Designing a minibinder for an Alteromonas SapC family protein

The site on this SapC family protein from Alteromonas poses a mixed chemical problem. It offers a strand edge whose backbone needs hydrogen-bond partners, next to loops where nonpolar and aromatic side chains lie among polar groups. A binder has to cover the greasy surface without stranding those groups away from water. All structures and outcomes here are computational predictions, not experimental measurements.

Target sequence: MSSYTPLDSQAHRNLRIKVDKNFGHSAEFNLVSLGFNEIASIAGCMPIVVTANDTNHSHTLAAVVGWPEFGNVYCSDTEWMGHAVPLSSQSYPFNYAVEQDKLTVLFDEDSPLVSNNSSEGASALFASDGSPSASLKQYQSMLSNLASGSQQASAFIQL

Starting binder, 94 residues: SSRRIEFLIVAPRGIRRFLRQLINKLKYNNLTIDEVFEDYSDFFDDDFDDDDDVERFREVLEALRDDDDDDEDLEARIFELAFLLIERLLDKSS

Predicted structure:
């Protein structure tokens, strides 16, 4: 379902992103990764667990959002049923890759949130001069926070 | 190669809200609490205390479904069950 590609200011100049109301891309998840700085805001809404990856013995924080038979219990057809939304769910359709200590923004070009027209509720990612819009700057900030928050969570768990 | 839960960061309100959303999903899908537990029965049925724990968990879900106003007792029981859930989930790692 996902086809992540690097975001490019020339190729995607006219790209717009719709407002995500229900975070439906997460509908089948039981766990969603959390950054360290999200613990306080998420803890009152959903359980938080430490998970271990047996491949590299790494540890991560995750929110318990679902049950095997139901998938995500906060996700409905029209809205999110919690007062807090994990940052990784909010950053969709964007993701990131780190290469040589530089963060590259990726996006899911098959996402239903992606638009090429000026429909109502869709925000432009680039200004007319090709610079990042306020909306894109917010996504870039989210992705930077996800990267650092994941690293901080791993360091915290090691203590 | 699997991801496993090692422990739960205990916040009773977060666990309570998760259980309420689970109950809402039961209602939406016309499922009973017993049908949910079939996938978890092996998890809870390894010894004698598992049967008592399943029954206490069912009682908590029923209290949440019935909107019981005794929040102090309910939160204490949820907190106790969260501890048991952590213990059972981590027990599979041995």
């Amino acid at each position: 379902m996902s086809s992540y590609t690097p975001l490019d200011s020339q190729a995607h100049r006219n790209l717009r992103i719709k407002v995500d109301k229900n975070f439906g891309h997460s509908a089948e998840f039981n766990l969603v990764s959390l950054g360290f700085n999200e613990i306080a805001s998420i803890a009152g809404c959903m359980p938080i667990v430490v998970t271990a990856n047996d491949t590299n013995h790494s540890h991560t924080l995750a929110a318990v959002v679902g049950w095997p038979e139901f998938g995500n219990v906060y996700c409905s057809d029209t809205e999110w049923m919690g007062h807090a939304v994990p940052l990784s769910s909010q950053s969709y359709p964007f993701n990131y890759a780190v290469e040589q200590d530089k963060l590259t923004v990726l996006f899911d070009e098959d996402s239903p949130l992606v638009s090429n027209n000026s429909s109502e509720g869709a925000s432009a990612l680039f200004a007319s001069d090709g610079s990042p819009s306020a909306s894109l700057k917010q996504y870039q900030s989210m992705l930077s926070n996800l990267a650092s928050g994941s690293q901080q969570a791993s360091a915290f768990i090691q203590l | 190669s699997s991801r496993r839960i090692e422990f739960l960061i205990v916040a009773p309100r977060g666990i309570r809200r998760f259980l309420r959303q689970l109950i809402n999903k039961l209602k939406y899908n016309n499922l009973t609490i017993d049908e949910v537990f079939e996938d978890y029965s092996d998890f809870f049925d390894d010894d004698f205390d598992d049967d008592d724990d399943v029954e206490r968990f069912r009682e908590v879900l029923e209290a949440l479904r019935d909107d019981d106003d005794d929040d102090e007792d309910l939160e204490a029981r949820i907190f106790e069950l969260a501890f048991l859930l952590i213990e059972r989930l981590l027990d599979k790692s041995s």

The binder starts with its strand paired to the target's and its first two helices against the target's loops. Changes always refer to the binder, and each round is built on, and compared with, the best design so far.

Round 1 is L22I/L31P. Leu22, in the first helix, touches target Trp67, and the binder's loop residue Leu31 touches target Phe70. The variant ranks worse and is dropped. No reliable pose emerges; branching near the helix backbone or a rigid proline in the loop may disturb the fit.

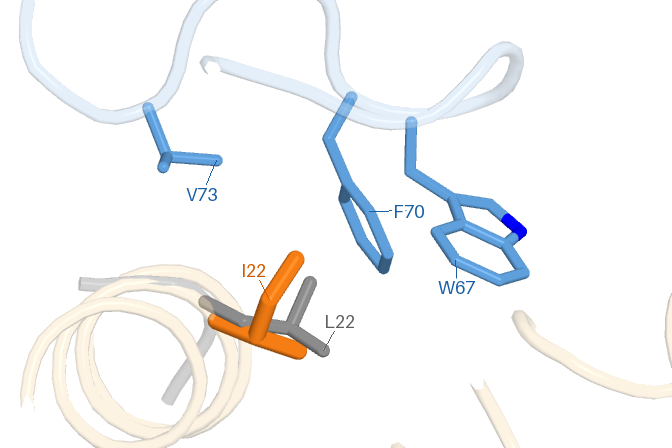
L22I beside target Trp67, Phe70 and Val73, with the old side chain gray, the new one orange and target residues blue. Throughout, dashed lines are the polar contacts of just the one model drawn; the description keeps to bonds found in a majority of the models.

Round 2, R17V/F18V, alters the first helix. Arg17 hydrogen-bonds to target Gly44 and His83, while Phe18 lies among target Pro47, Val64 to Gly66, Val73 and Tyr74. The ranking holds level, and neither change is kept. Val17 touches target Cys45 and Val18 meets Pro47, Trp67 and Tyr74. The contacts do not explain why losing so much bulk costs so little.

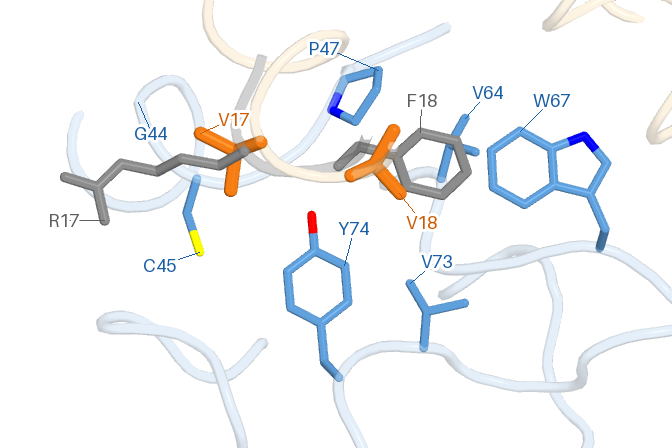
R17V/F18V near target Gly44, Cys45, Pro47, Trp67 and Tyr74.

Round 3 tries F18Y/V36F at that same Phe18 and at Val36, which touches target Trp67 from the second helix. This ranks better, and both changes carry forward. Tyr18 retains much of the packing and hydrogen-bonds to the backbone of target Gly66, while Phe36 sets a ring against Trp67. Either could account for the gain.

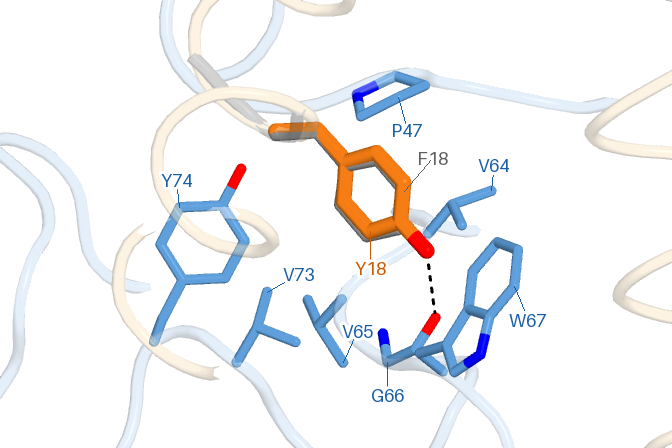
F18Y among target Pro47, Val64, Gly66 and Val73.

Round 4 is F36N/L89I. Phe36 rests on target Trp67, and Leu89, in the fourth helix, on target Val64, Trp67 and Pro68. The result ranks far worse and is discarded. It has no dependable pose, but a small polar asparagine plausibly makes a poor cover for tryptophan.

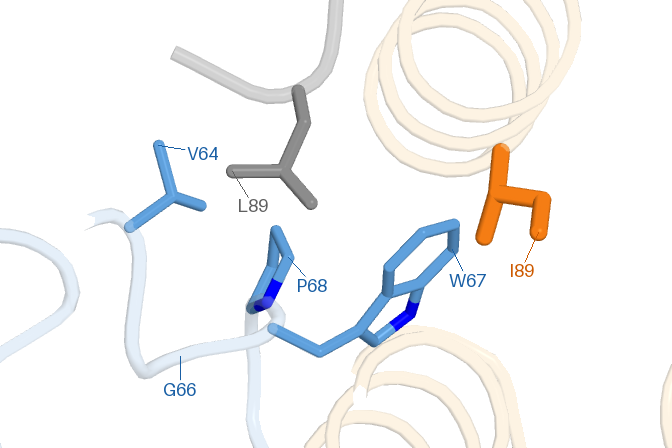
L89I, laid onto the earlier design's pose, near target Val64, Trp67 and Pro68.

In round 5, G14I/S93F replaces a first-helix glycine whose backbone bonds to target Ala43 and a fourth-helix serine that hydrogen-bonds to target Asn30. It ranks worse, so both originals stay. Ile14 meets target Gly44, Met46 and Pro47, and Phe93 meets target Asn30, Leu31 and Pro68. Both hydrogen bonds disappear, and the added bulk may crowd the interface.

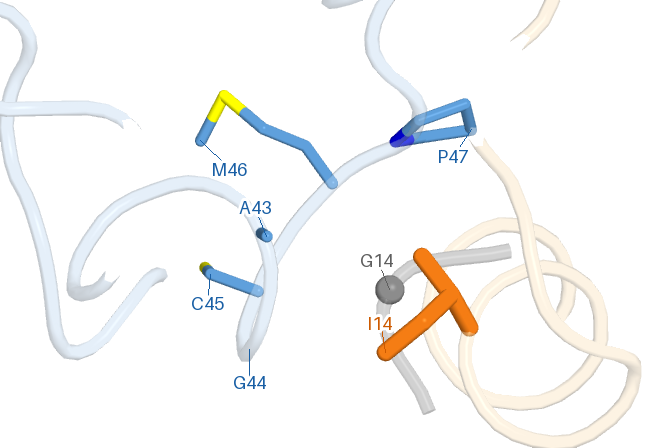
G14I beside target Ala43, Gly44, Met46 and Pro47.

Round 6 brings R4D/F7V to the binder's strand. Arg4 pairs with target Ala52 and forms a salt bridge with Asp54; Phe7 pairs with and leans on target Val50. The ranking barely moves, and the pair is left behind. Asp4 now faces a like charge, but both positions keep their backbone bonds, which probably matter more than the side chains.

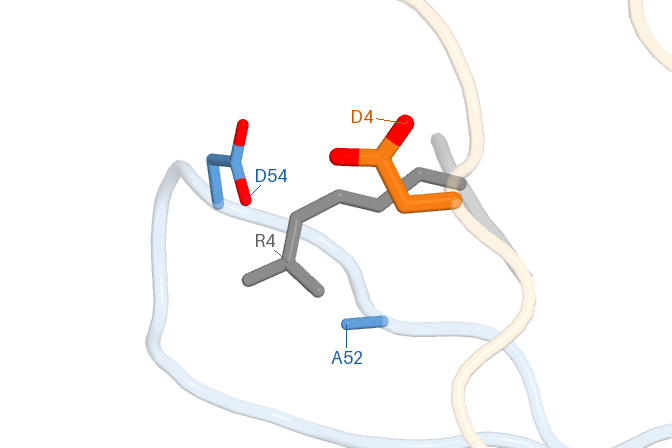
R4D next to target Ala52 and Asp54.

Round 7, F7I/G14A, revisits Phe7 on target Val50 and Gly14 at target Ala43. It ranks about the same and is not adopted. Ile7 preserves the pairing, and Ala14 trades its backbone bond for contact with target Gly44 and Met46. That bond seems dispensable, and a methyl group seems to fit.

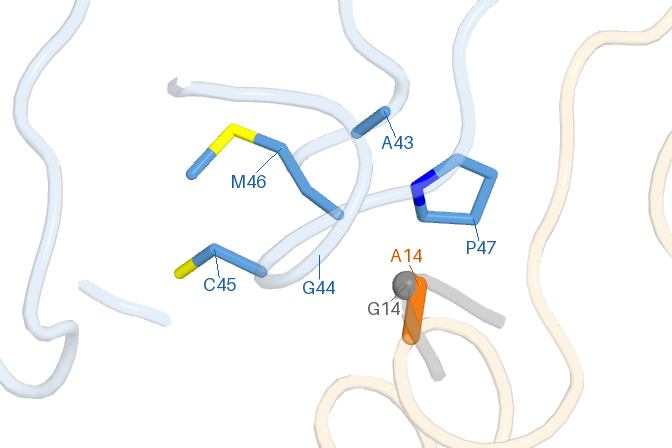
G14A near target Ala43, Gly44 and Met46.

Round 8 combines R4Y/Y40I. Arg4 has its salt bridge to target Asp54, while second-helix Tyr40 touches target Trp67 and Glu69 and bonds to the Pro68 backbone. The ranking is essentially unchanged, as is the best design so far. Tyr4 stays paired with target Ala52 and lies against Asp54, and Ile40 retains only Trp67. Neither lost polar contact appears essential.

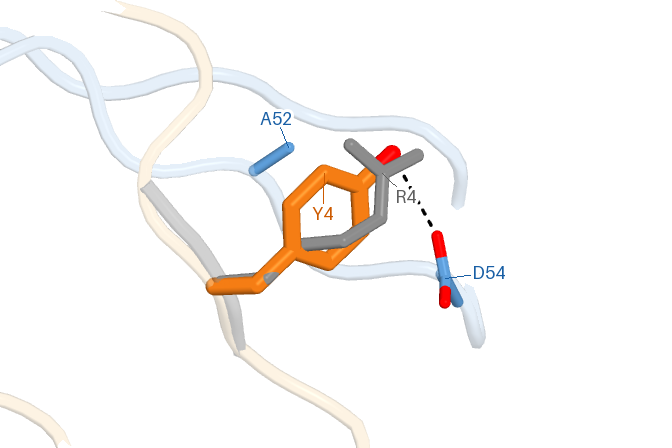
R4Y alongside target Ala52 and Asp54.

Round 9 is F7E/Y18H, changing the residue on target Val50 and the tyrosine bonded to target Gly66. The variant ties and is set aside. Glu7 still pairs with Val50. His18 hydrogen-bonds to target Trp67, Tyr74 and the Val64 backbone, suggesting that another polar ring can serve here.

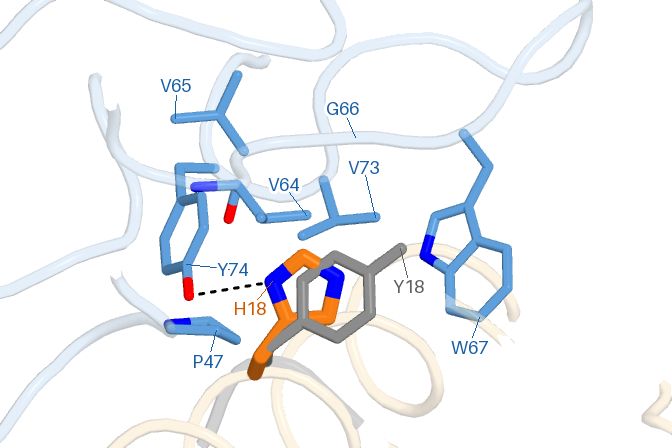
Y18H among target Pro47, Val64, Trp67 and Tyr74.

Round 10 makes L8I/Q21M. Strand residue Leu8 only grazes target Pro47 to Val49, while first-helix Gln21 touches target Val73 and Tyr74 and bonds to the Met81 backbone. The ranking stays flat, and nothing is retained. Ile8 remains marginal, and Met21 swaps the hydrogen bond for packing against Met81, apparently an even trade.

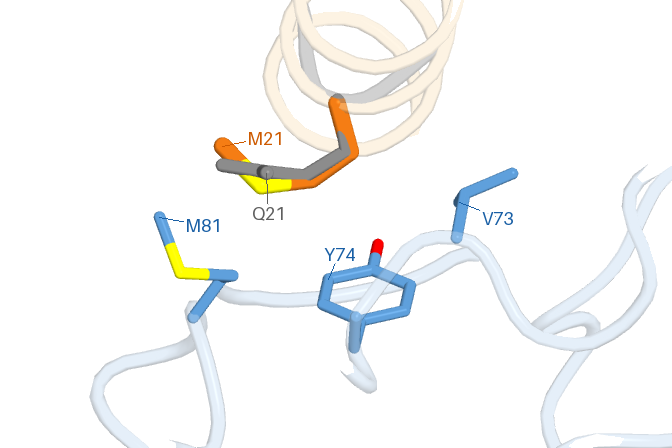
Q21M beside target Val73, Tyr74 and Met81.

In round 11, F43L/L90I alters second-helix Phe43, on target Trp67, and fourth-helix Leu90, on target Leu31. Little changes in the ranking, so neither is taken up. Leu43 loses steady contact, while Ile90 adds target Val64, which may compensate.

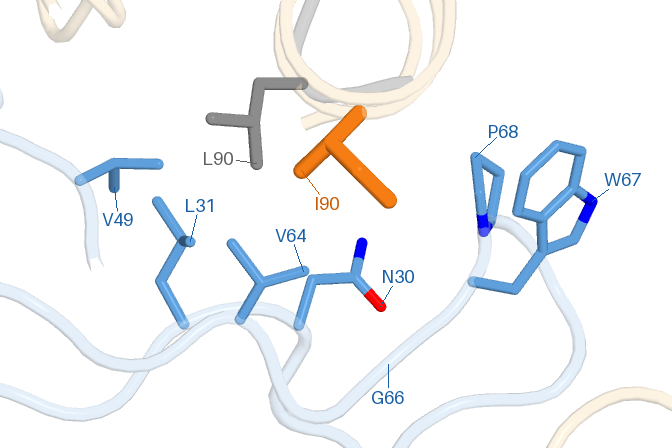
L90I near target Leu31, Val49 and Val64.

Round 12 is Q21L/L89I. Gln21 lies by target Val73, Tyr74 and Met81, and Leu89 by target Val64, Trp67 and Pro68. The pair ranks better and joins the best design so far. Leu21 packs against the same trio without the hydrogen bond, and Ile89 keeps its neighbors. Either may fit more snugly, though the contacts do not show why leucine would outdo methionine at 21. With L89I accommodated here, F36N becomes the likelier culprit in round 4.

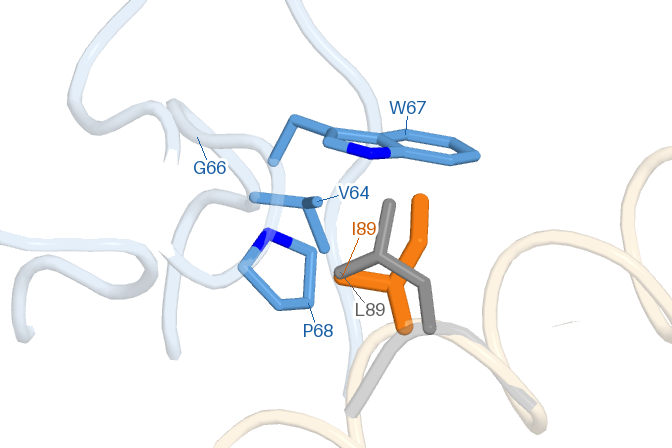
L89I against target Val64, Trp67 and Pro68.

Round 13 applies I15V/Y18F to the first helix, where Ile15 touches target Pro47 and Tyr18 bonds to target Gly66. The design ranks worse, and both are reverted. Val15 still reaches Pro47, and Phe18 packs widely but cannot make the hydrogen bond. A polar group at 18 may help, as tyrosine and histidine suggest, but shortening position 15 could also be responsible.

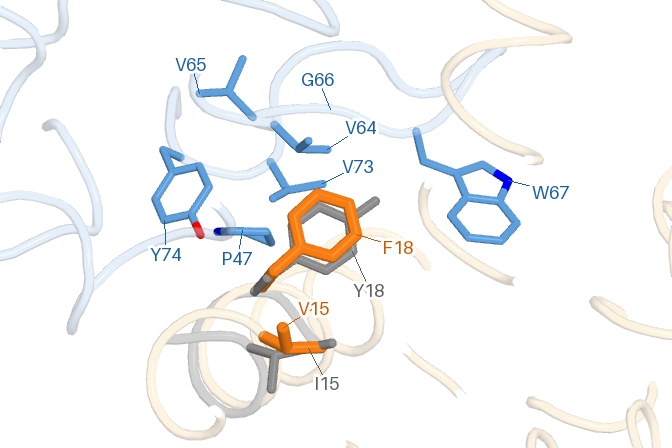
I15V/Y18F near target Pro47, Gly66, Trp67 and Tyr74.

Round 14, E6K/R13E, reverses two charges. Strand residue Glu6 pairs with target Val50 and touches Ala52 and His59; first-helix Arg13 just brushes target Gly44. A better ranking follows, and both are kept. Lys6 adds a hydrogen bond to the backbone of target Ile157, Glu13 settles against Gly44, and binder Gly14 gains a backbone bond to Gly44. Lysine can donate to a carbonyl where glutamate cannot, though the credit cannot be divided.

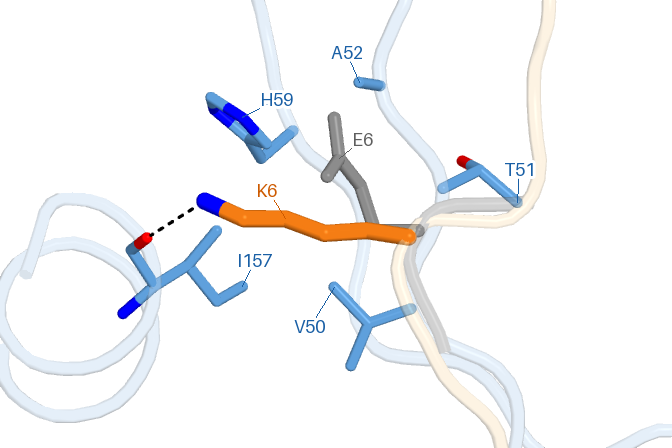
E6K near target Val50, His59 and Ile157.

Round 15 tests I15V/I86T. Ile15 sits on target Pro47, and fourth-helix Ile86 on target Val49 and Val64. This one ranks far worse and is abandoned. Both replacements keep those neighbors, but binder Gly14 loses its bond to target Gly44. Threonine's hydroxyl probably suits the valines poorly, and I15V, also present in round 13, may share the blame.

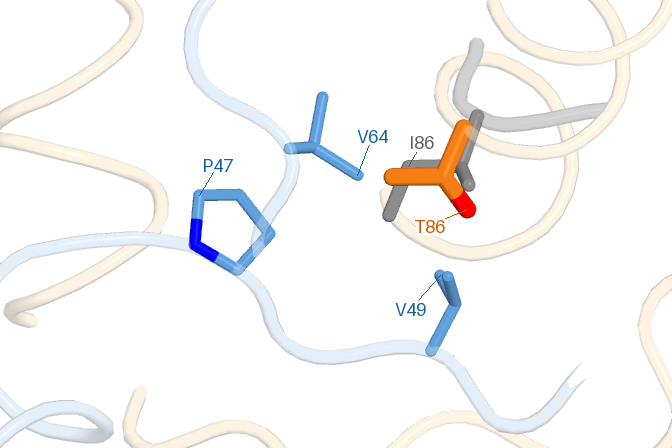
I86T beside target Pro47, Val49 and Val64.

Round 16 is S2F/K25R. Ser2, in the opening loop, hydrogen-bonds to target Asn53, Asp54 and Thr55; first-helix Lys25 touches target Phe70 and Val73 and bonds to the Cys75 backbone. The ranking is about the same, so neither is kept. Phe2 makes only glancing contact, while Arg25 adds bonds to the backbone of target Phe70 and Asn72. Loss and gain may cancel.

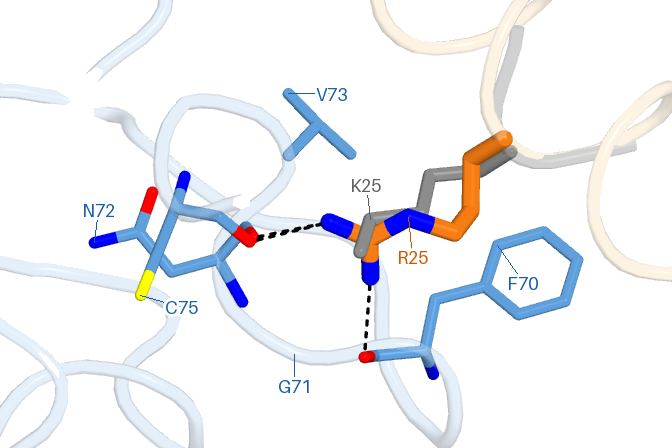
K25R near target Phe70, Asn72, Val73 and Cys75.

The best design overall comes from round 14 and carries E6K/R13E/F18Y/Q21L/V36F/L89I. It ranks far better than the start, with a confidently predicted interface.

Final binder: SSRRIKFLIVAPEGIRRYLRLLINKLKYNNLTIDEFFEDYSDFFDDDFDDDDDVERFREVLEALRDDDDDDEDLEARIFELAFLLIERILDKSS

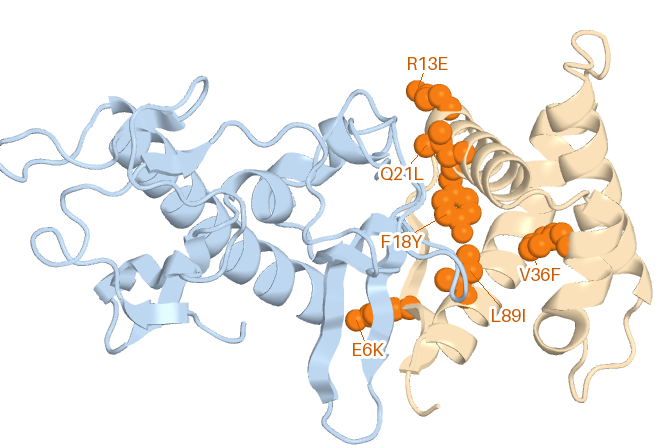
The final complex, with the target pale blue, the binder pale orange and side chains that differ from the start as orange spheres.

The predictions favor a binder strand that pairs with target Ile48, Val50 and Ala52, with latitude in the side chains at binder positions 4 and 7. They favor a polar ring at 18 that can bond to the target backbone, leucine at 21 by target Val73, Tyr74 and Met81, and phenylalanine at 36 on target Trp67. Binder Ile15, Ile86 and Ile89 supply nonpolar cover for target Pro47, Val49 and Val64, while Lys6 and Glu13 are favored as a pair. Since every change is made alongside another, the cautions are inferences too: avoid small polar residues at 36 and 86, a shorter side chain at 15, added bulk at 14 and 93 together, and the combination L22I/L31P.